Student: What is the target, and where does the binder sit on it?

Tutor: It is a galectin from Myrmicinae ants, possibly one domain of a larger protein. The binder, a nanobody, is modelled against a patch of beta strands and neighbouring loops. Every structure here, and every gain, loss or tie, comes from computation rather than measurement.

Student: These are the sequences, with the nanobody numbered sequentially along its chain.

Target: MTVDIGSKFRVGARLFIAGRLKLLPHSFYVNLQKGKAIYPHPVIPLHLNPRFLYGTSAPYVVMNCWNNGVWSHEERHQGHLSWMPGRDFLLTIRCEYEGYTIWLGNKMIGEFKHRLQSSIADTLRISGDVVLYQLSMSYA

Starting nanobody: QVQLVESGGGLVQPRGSLRLSCAASGFTLRYSITSWYRQAPGKEREMVSTIQSLIDDTNYSDSVKGRFTISRDNAKNTVYLHMNSLKPEDTAVYYCNADYWFQNPWGQGTQVTVSS

Predicted complex (target, then binder):
Amino acid sequence: MTVDIGSKFRVGARLFIAGRLKLLPHSFYVNLQKGKAIYPHPVIPLHLNPRFLYGTSAPYVVMNCWNNGVWSHEERHQGHLSWMPGRDFLLTIRCEYEGYTIWLGNKMIGEFKHRLQSSIADTLRISGDVVLYQLSMSYA
Amino acid sequence: QVQLVESGGGLVQPRGSLRLSCAASGFTLRYSITSWYRQAPGKEREMVSTIQSLIDDTNYSDSVKGRFTISRDNAKNTVYLHMNSLKPEDTAVYYCNADYWFQNPWGQGTQVTVSS
């Protein structure tokens, strides 16, 4: 799914992703990116990639950015990941002054300091082993 | 067609209580952020309270904190505003609004009048 978000995702914004994991998920990703392109990769200030690996290990989250034809240094987070196959979830991305905070329900599960200006992103792309029920945005 | 309908408004005495309802049809509030707004005569519409129904995440304006409570009943596809310790300045038309795929359907409003 690809959605034009214009200039809406700026410091103070909260992006709410309501969905359900597939029964045997491998992974999905959420991109805050410039433009709708898939290939070649656009500039991606935030790539958020939850990984489940068909249940063969504990879930973890990978975060990175893409600029100038390369991925930057990867960040991984493994704590407090209460994702359940086949269950509804609320994933929230908060755009803070220092970076993004990532929330599953009411629990923070990761953070990613800004490496690129968040205002570069005008497009939301979500792909992988998830069923999306709703996208919402609010401001704190 | 998506629709929100408010109900439960009326005339109430100061320090009284009232419960407003916002019922949705054509979509579910379960995944939405639902908000109550109010507009008094001659004033601009102001936010009162919000709820994200999936996780029960609530917020309140400073003017109503401690007096009003927002809640949801996902089985009835309804959001409530429980108003306690009502004051004459709470007199307004109260509107329900939901965030639905970056659209914002509104209800028609329900009048609340607190006698002075």
């Amino acid at each position: 799914m690809t959605v034009d978000i214009g200039s809406k995702f700026r410091v103070g914004a909260r992006l709410f992703i309501a969905g359900r994991l597939k029964l045997l998920p491998h992974s999905f990703y959420v991109n805050l990116q410039k433009g709708k392109a898939i290939y070649p990769h656009p500039v991606i200030p935030l790539h958020l990639n939850p990984r489940f690996l068909y249940g063969t290990s504990a879930p973890y989250v990978v975060m990175n950015c893409w600029n100038n034809g390369v991925w930057s240094h990867e960040e991984r987070h493994q704590g407090h990941l209460s994702w359940m196959p086949g269950r509804d979830f609320l994933l929230t991305i908060r755009c803070e002054y220092e970076g993004y905070t990532i929330w599953l329900g009411n629990k923070m599960i990761g953070e990613f300091k800004h490496r690129l200006q968040s205002s570069i992103a005008d497009t939301l792309r979500i792909s992988g082993d998830v069923v999306l029920y709703q996208l919402s945005m609010s401001y704190a | 067609q998506v629709q929100l309908v408010e109900s439960g408004g009326g005339l109430v005495q100061p320090r009284g209580s009232l419960r407003l309802s916002c019922a949705a049809s054509g979509f579910t509030l379960r995944y939405s952020i639902t908000s109550w707004y109010r507009q008094a005569p001659g004033k601009e519409r102001e936010m009162v309270s919000t709820i994200q129904s999936l996780i029960d995440d609530t917020n309140y304006s400073d003017s109503v904190k401690g007096r009003f409570t927002i809640s949801r009943d996902n089985a009835k596809n309804t959001v409530y505003l429980h108003m306690n310790s009502l004051k004459p300045e709470d007199t307004a038309v109260y509107y329900c609004n939901a965030d639905y795929w970056f659209q914002n359907p509104w209800g028609q409003g329900t009048q609340v009048t607190v006698s002075s």

Each trial mutates the reference, meaning the best design so far. What does R30K/I55F/Y100S do to the starting design?

Tutor: Computed binding goes down sharply. In CDR1, R30 forms a salt bridge with target D88; in CDR2, I55 rests on target L90 and G105; in CDR3, Y100 grazes target Q134. The variant has no reliable pose, and the blame cannot be divided among the three mutations.

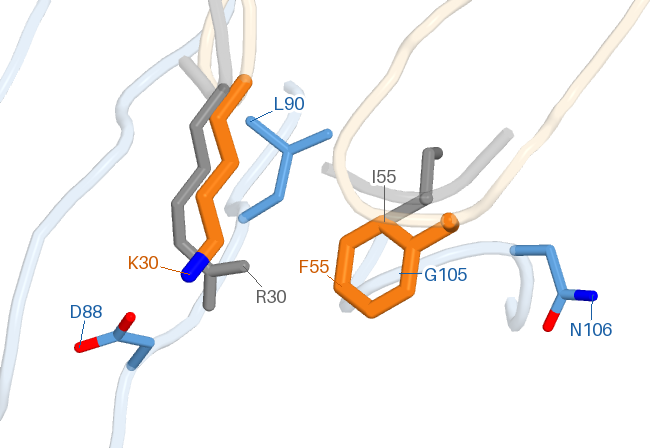
I55F and R30K near target D88, L90 and G105, with old side chains gray, new ones orange and target residues blue. Only one of the repeated predictions is pictured each time, with dashes for its possible hydrogen bonds; a bond that most other predictions lack is treated as absent in the text.

Student: What about F102H, in CDR3?

Tutor: It is predicted to be very harmful, leaving no trustworthy pose. F102 lies against target V3, L135, S136 and M137, a mostly hydrophobic group. Histidine keeps a ring but is smaller and more polar, which probably suits those neighbours poorly.

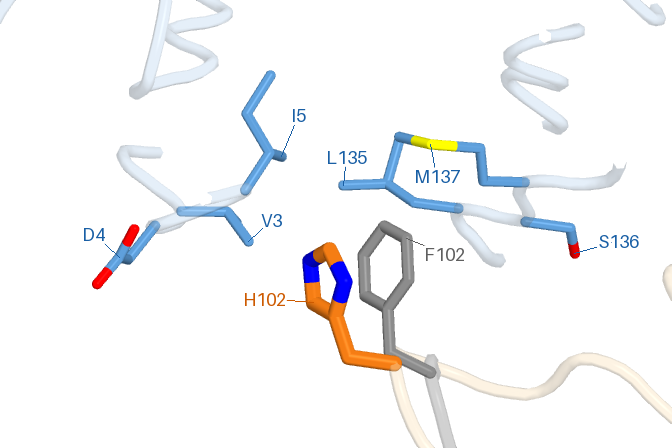
F102H beside target V3, L135, S136 and M137.

Student: And S32D/D99E/Y100F?

Tutor: Computed binding drops steeply, and the complex cannot be modelled with confidence. In the reference, S32 in CDR1 hydrogen-bonds to target Q134, as does the backbone of D99 in CDR3, and Y100 brushes the same glutamine. Adding a charge, lengthening an acid and removing a hydroxyl all around one residue may be too disruptive, but none is isolated.

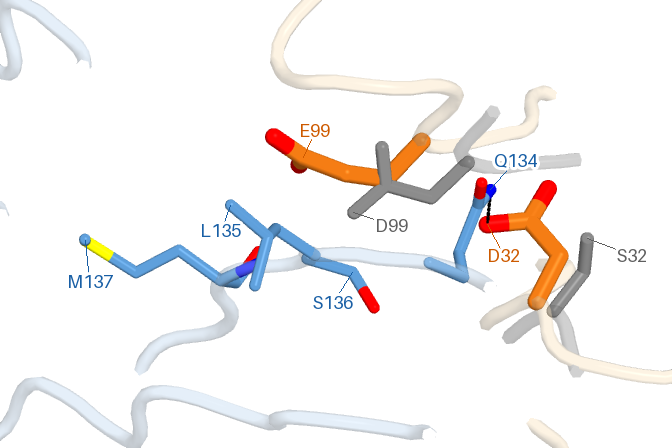
D99E and S32D near target Q134 and S136.

Student: How does I33Y fare, in CDR1?

Tutor: It is predicted to be helpful, and becomes the reference. Tyrosine leans on target F16, as isoleucine does, and may cover that ring better. Elsewhere, binder L54 gains contact with target D88, while hydrogen bonds from binder Y31 to target Q134 and from binder W101 to target Y133 disappear. The contacts alone don't clearly explain the gain.

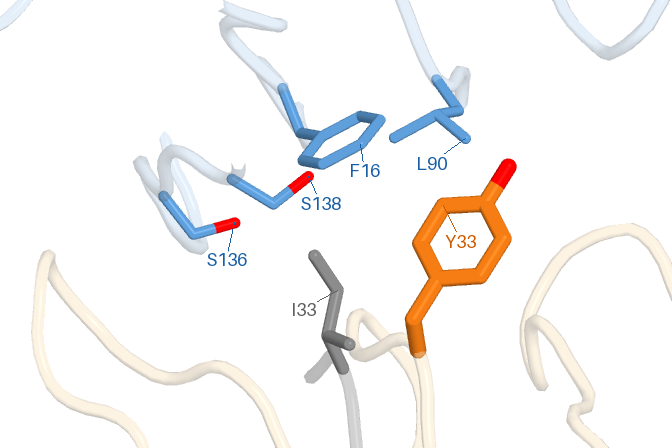
I33Y with target F16 and L90.

Student: With Y33 in place, what does I55L do?

Tutor: Computed binding goes down. Leucine touches the same target residues as isoleucine, L90 and G105, so no lost partner accounts for it. Perhaps isoleucine, which branches closer to the backbone, fits the surface better.

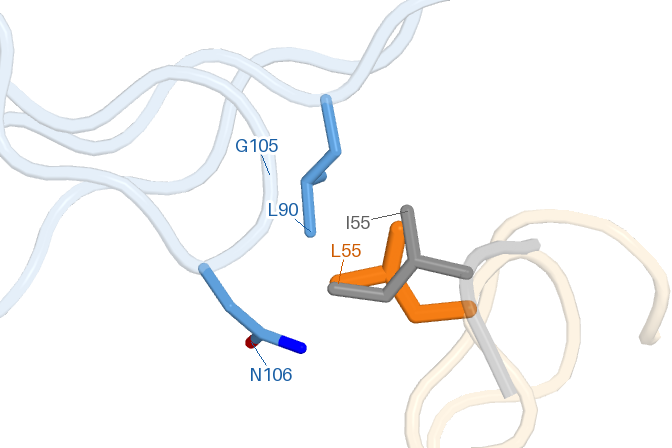
I55L next to target L90 and G105.

Student: What happens with W101V, in CDR3?

Tutor: That mutation is predicted to be severely harmful, and no dependable pose emerges. W101 spreads over target M1, Q134 and L135, and makes a backbone-to-backbone hydrogen bond with that leucine. Short, branched valine presumably cannot reach as far across this surface.

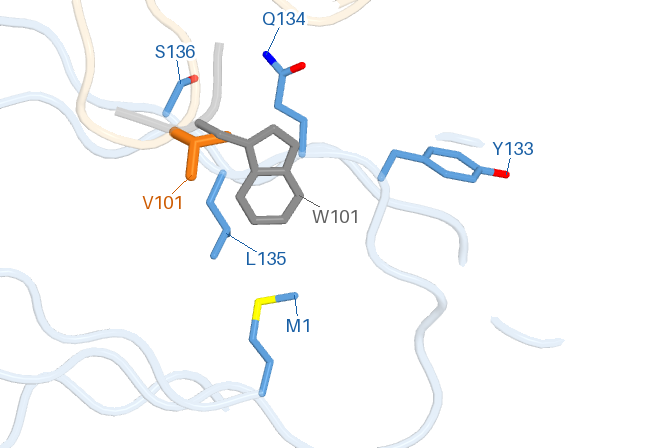
W101V near target M1, Q134 and L135.

Student: How about Y31F/D57S/D99L?

Tutor: Computed binding goes up, and all three mutations are carried forward. In CDR1, F31 keeps the tyrosine's contacts with target Y133 and Q134 but lets go of A18, which binder L54 picks up. In CDR2, S57 hydrogen-bonds to target N106, which the aspartate only skims. L99 trades the backbone hydrogen bond to target Q134 for packing against F16 and S138, and binder Y33 now also reaches target L90. Replacing an acid with leucine beside an aromatic ring makes chemical sense, though the credit belongs to the set.

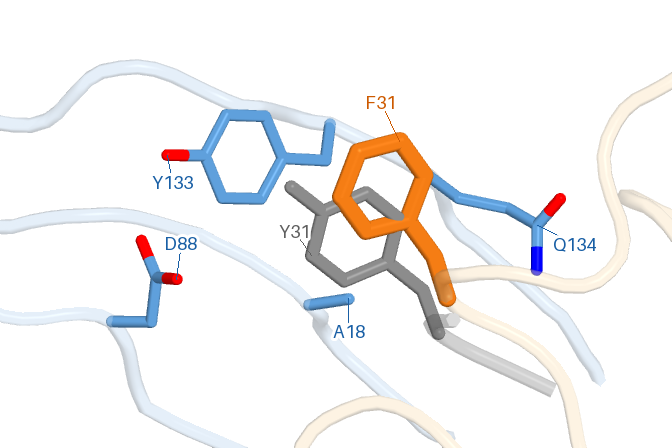
Y31F with target A18, Y133 and Q134.

Student: And if that position then takes F31K?

Tutor: The mutation is predicted to be strongly harmful, with no credible pose. F31 lies against target Y133 and Q134. Both tyrosine and phenylalanine are accommodated here, suggesting that the spot favors a flat ring over a flexible, charged chain.

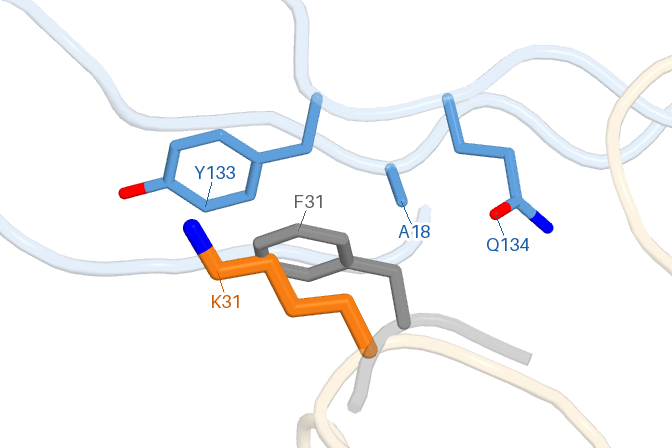
F31K beside target Y133 and Q134.

Student: What does lysine do two residues along, as Y33K?

Tutor: It is predicted to be harmless, roughly a tie, so the reference keeps Y33. Packing on target F16 and L90 is lost, and the lysine sits near the like charge of target R14. Binder L54 gains contact with target L90, which may compensate, but the contacts don't really explain the tolerance.

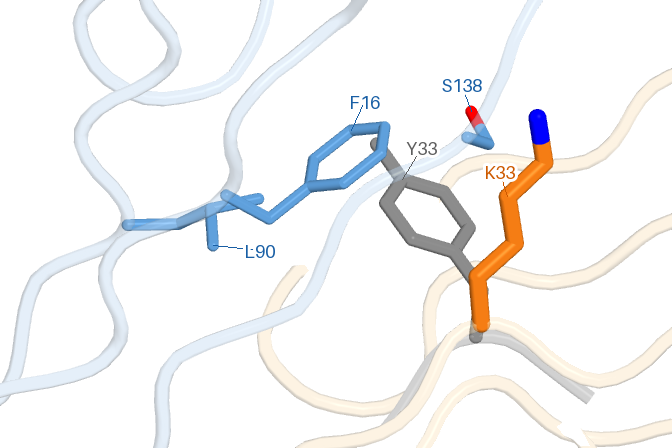
Y33K near target F16 and L90.

Student: What comes of Q52W/W101Y/F102W?

Tutor: Computed binding goes down, despite several new contacts. In CDR2, W52 adds target F16 to the glutamine's contact with L90, but binder Y33 loses both, as though displaced. Y101 gives up target M1 and gains a backbone hydrogen bond with M137. W102 keeps target V3, I5 and M137 and also reaches K8. Larger rings may simply compete for the same surface, although no single mutation can be blamed.

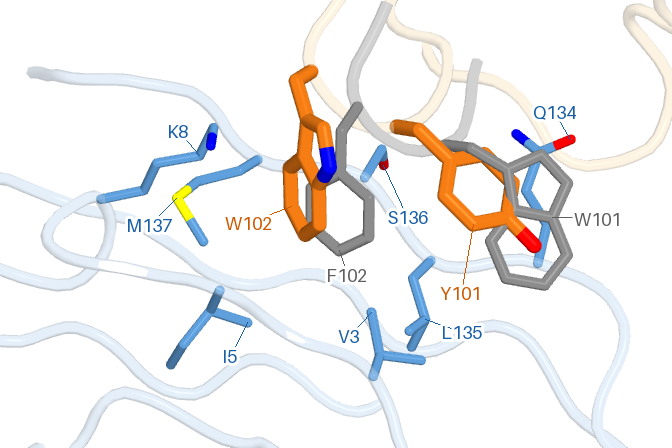
W101Y and F102W with target V3, I5, K8, L135 and M137.

Student: And T28I/Y33M/Y100L?

Tutor: Together they are predicted to be very harmful. In CDR1, position 28 goes from a faint touch on target Q134 to no stable contact, and M33 keeps target F16 but loses L90. Y100 by now packs against target Q134, whereas leucine only brushes that strand. The rest of CDR3 shifts too: W101 loses its backbone bond with target L135, and F102 loses target V3. This trial alone cannot separate the causes.

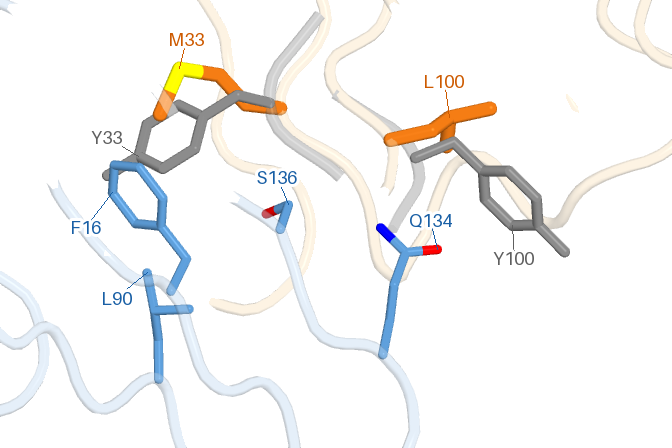
Y100L and Y33M near target F16, L90 and Q134.

Student: What about W101R?

Tutor: Computed binding goes up, making this the new reference. Arginine keeps the contact with target Q134, releases M1 and L135, and its backbone hydrogen bond is now with target M137 instead of L135. Binder L99 gains target S136 and M137, while F102 loses target I5. No salt bridge appears, so the benefit may come from CDR3 settling differently along the strand. Arginine and tryptophan both offer a long reach and a flat end, which valine lacks.

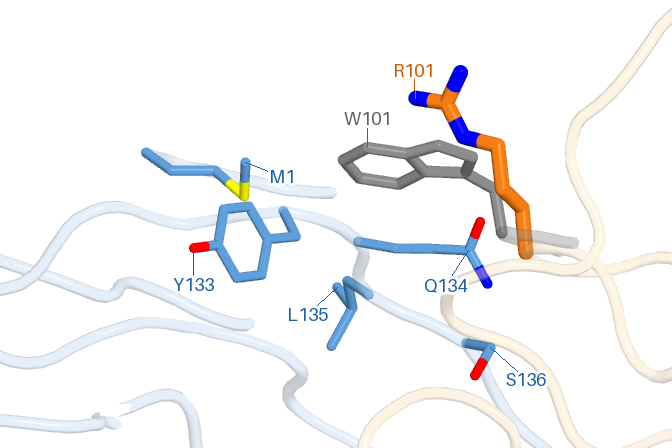
W101R with target M1, Q134 and L135.

Student: How does Y100L do on its own?

Tutor: It is predicted to be highly harmful. The tyrosine's packing on target Q134 dwindles to a graze, and neighbouring R101 loses that glutamine as well. The ring probably both covers the glutamine and supports the loop's shape. This mutation could therefore explain much of the drop with T28I/Y33M/Y100L, though the background differs.

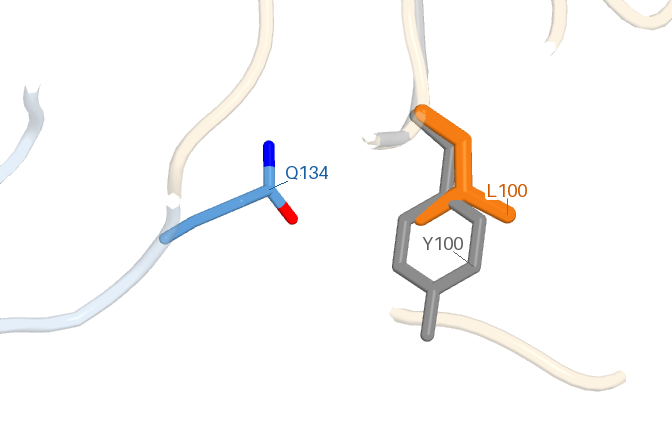
Y100L beside target Q134.

Student: And F102N?

Tutor: Computed binding falls a long way. F102 nestles against target V3, L135 and M137, and its backbone hydrogen-bonds to target Y139; asparagine holds no lasting contact. Binder R101 gains a backbone bond to target S136 but loses its packing on Q134. As with histidine, a smaller, polar residue seems a poor match for this greasy patch.

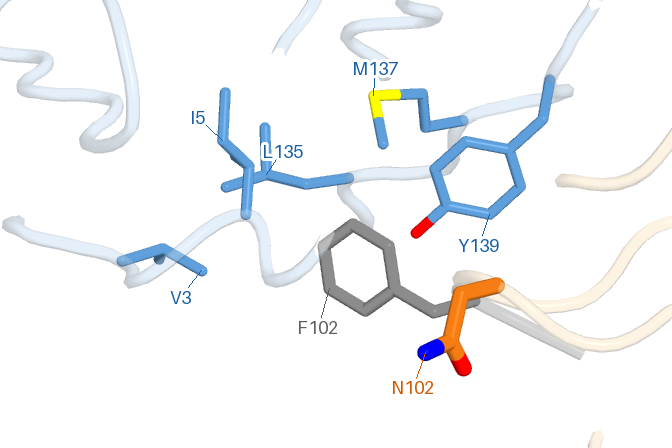
F102N near target V3, L135, M137 and Y139.

Student: What is the result of F31Q/L54M/S57A?

Tutor: The combination is predicted to be very harmful, and yields no convincing pose. It removes the ring that meets target Y133 and Q134, swaps the CDR2 leucine lying on target A18, D88 and Y133 for a more flexible chain, and deletes the hydroxyl that bonds to target N106. Losing the ring echoes F31K, but any of the three could contribute.

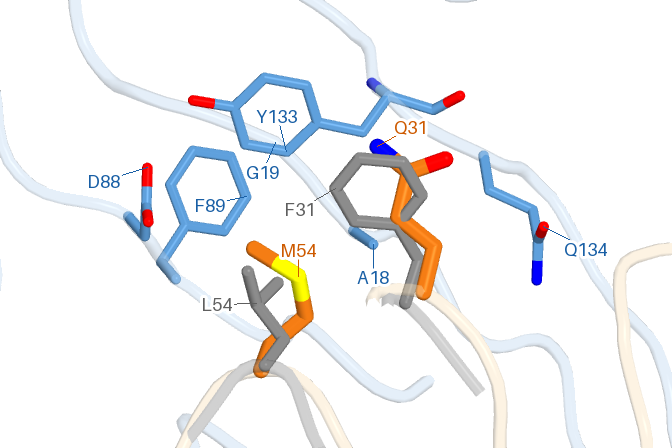
L54M and F31Q, with the variant laid onto the earlier design's pose, near target A18, D88, Y133 and Q134.

Student: What does Y33P do?

Tutor: Computed binding goes down. Proline keeps target F16 but loses L90. The backbones of binder residues 31, 99 and 101 gain hydrogen bonds to target Q134 or L135, yet L54 loses target Y133, S57 its bond to target N106, and L99 its contact with target S136. Since lysine is tolerated here without the tyrosine's packing, proline's constraint on the backbone is a likelier cause than the missing ring.

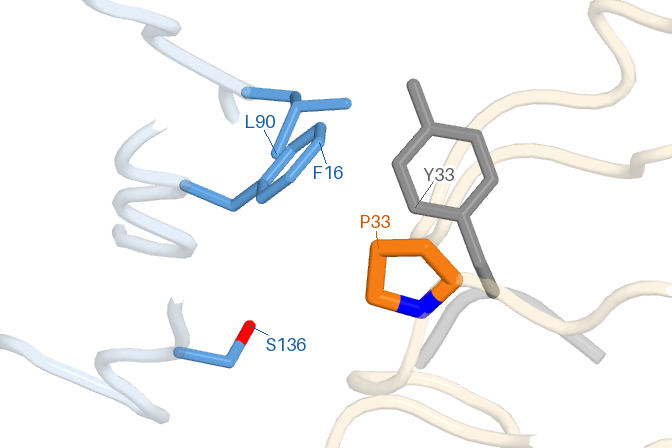
Y33P with target F16 and L90.

Student: Which design comes out best overall?

Tutor: The one carrying Y31F/I33Y/D57S/D99L/W101R. Its computed binding is far above that of the start, and its interface is modelled with confidence.

Final nanobody: QVQLVESGGGLVQPRGSLRLSCAASGFTLRFSYTSWYRQAPGKEREMVSTIQSLIDSTNYSDSVKGRFTISRDNAKNTVYLHMNSLKPEDTAVYYCNALYRFQNPWGQGTQVTVSS

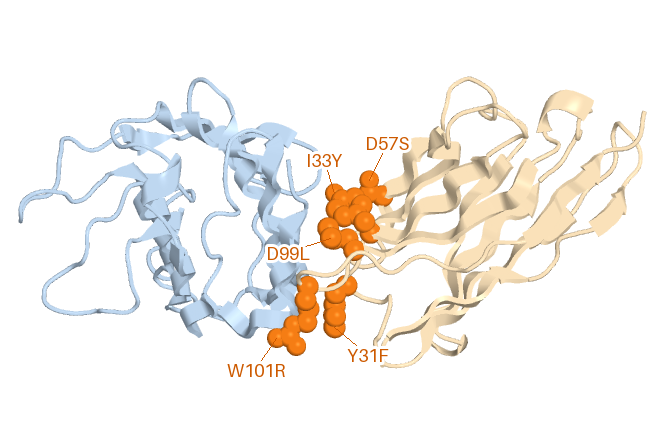
The final complex, with the target pale blue, the binder pale orange and side chains that differ from the start as orange spheres.

Student: So what does this target want from a binder?

Tutor: The predictions favor a CDR3 lying along the target strand from Q134 to S138. That means phenylalanine at 102 for target V3, L135 and M137, tyrosine at 100 against target Q134, and a long side chain at 101, with arginine ahead of tryptophan. Leucine at 99 covers target F16, though it is only tested alongside other mutations.

In CDR1, they favor an aromatic ring at 31 against target Y133, and the best design retains S32 bonded to target Q134. Position 33 is more forgiving: tyrosine improves on isoleucine, and lysine does about as well as tyrosine. In CDR2, isoleucine is preferred at 55 on target L90, while L54 on target A18 and S57 bonded to target N106 belong to the best design without being tested singly.

The predictions argue against smaller polar residues at 102, valine at 101, leucine at 100 or 55, lysine at 31 and proline at 33. They also caution against judging by new contacts alone, since a mutation that gains one partner can cost its neighbours theirs.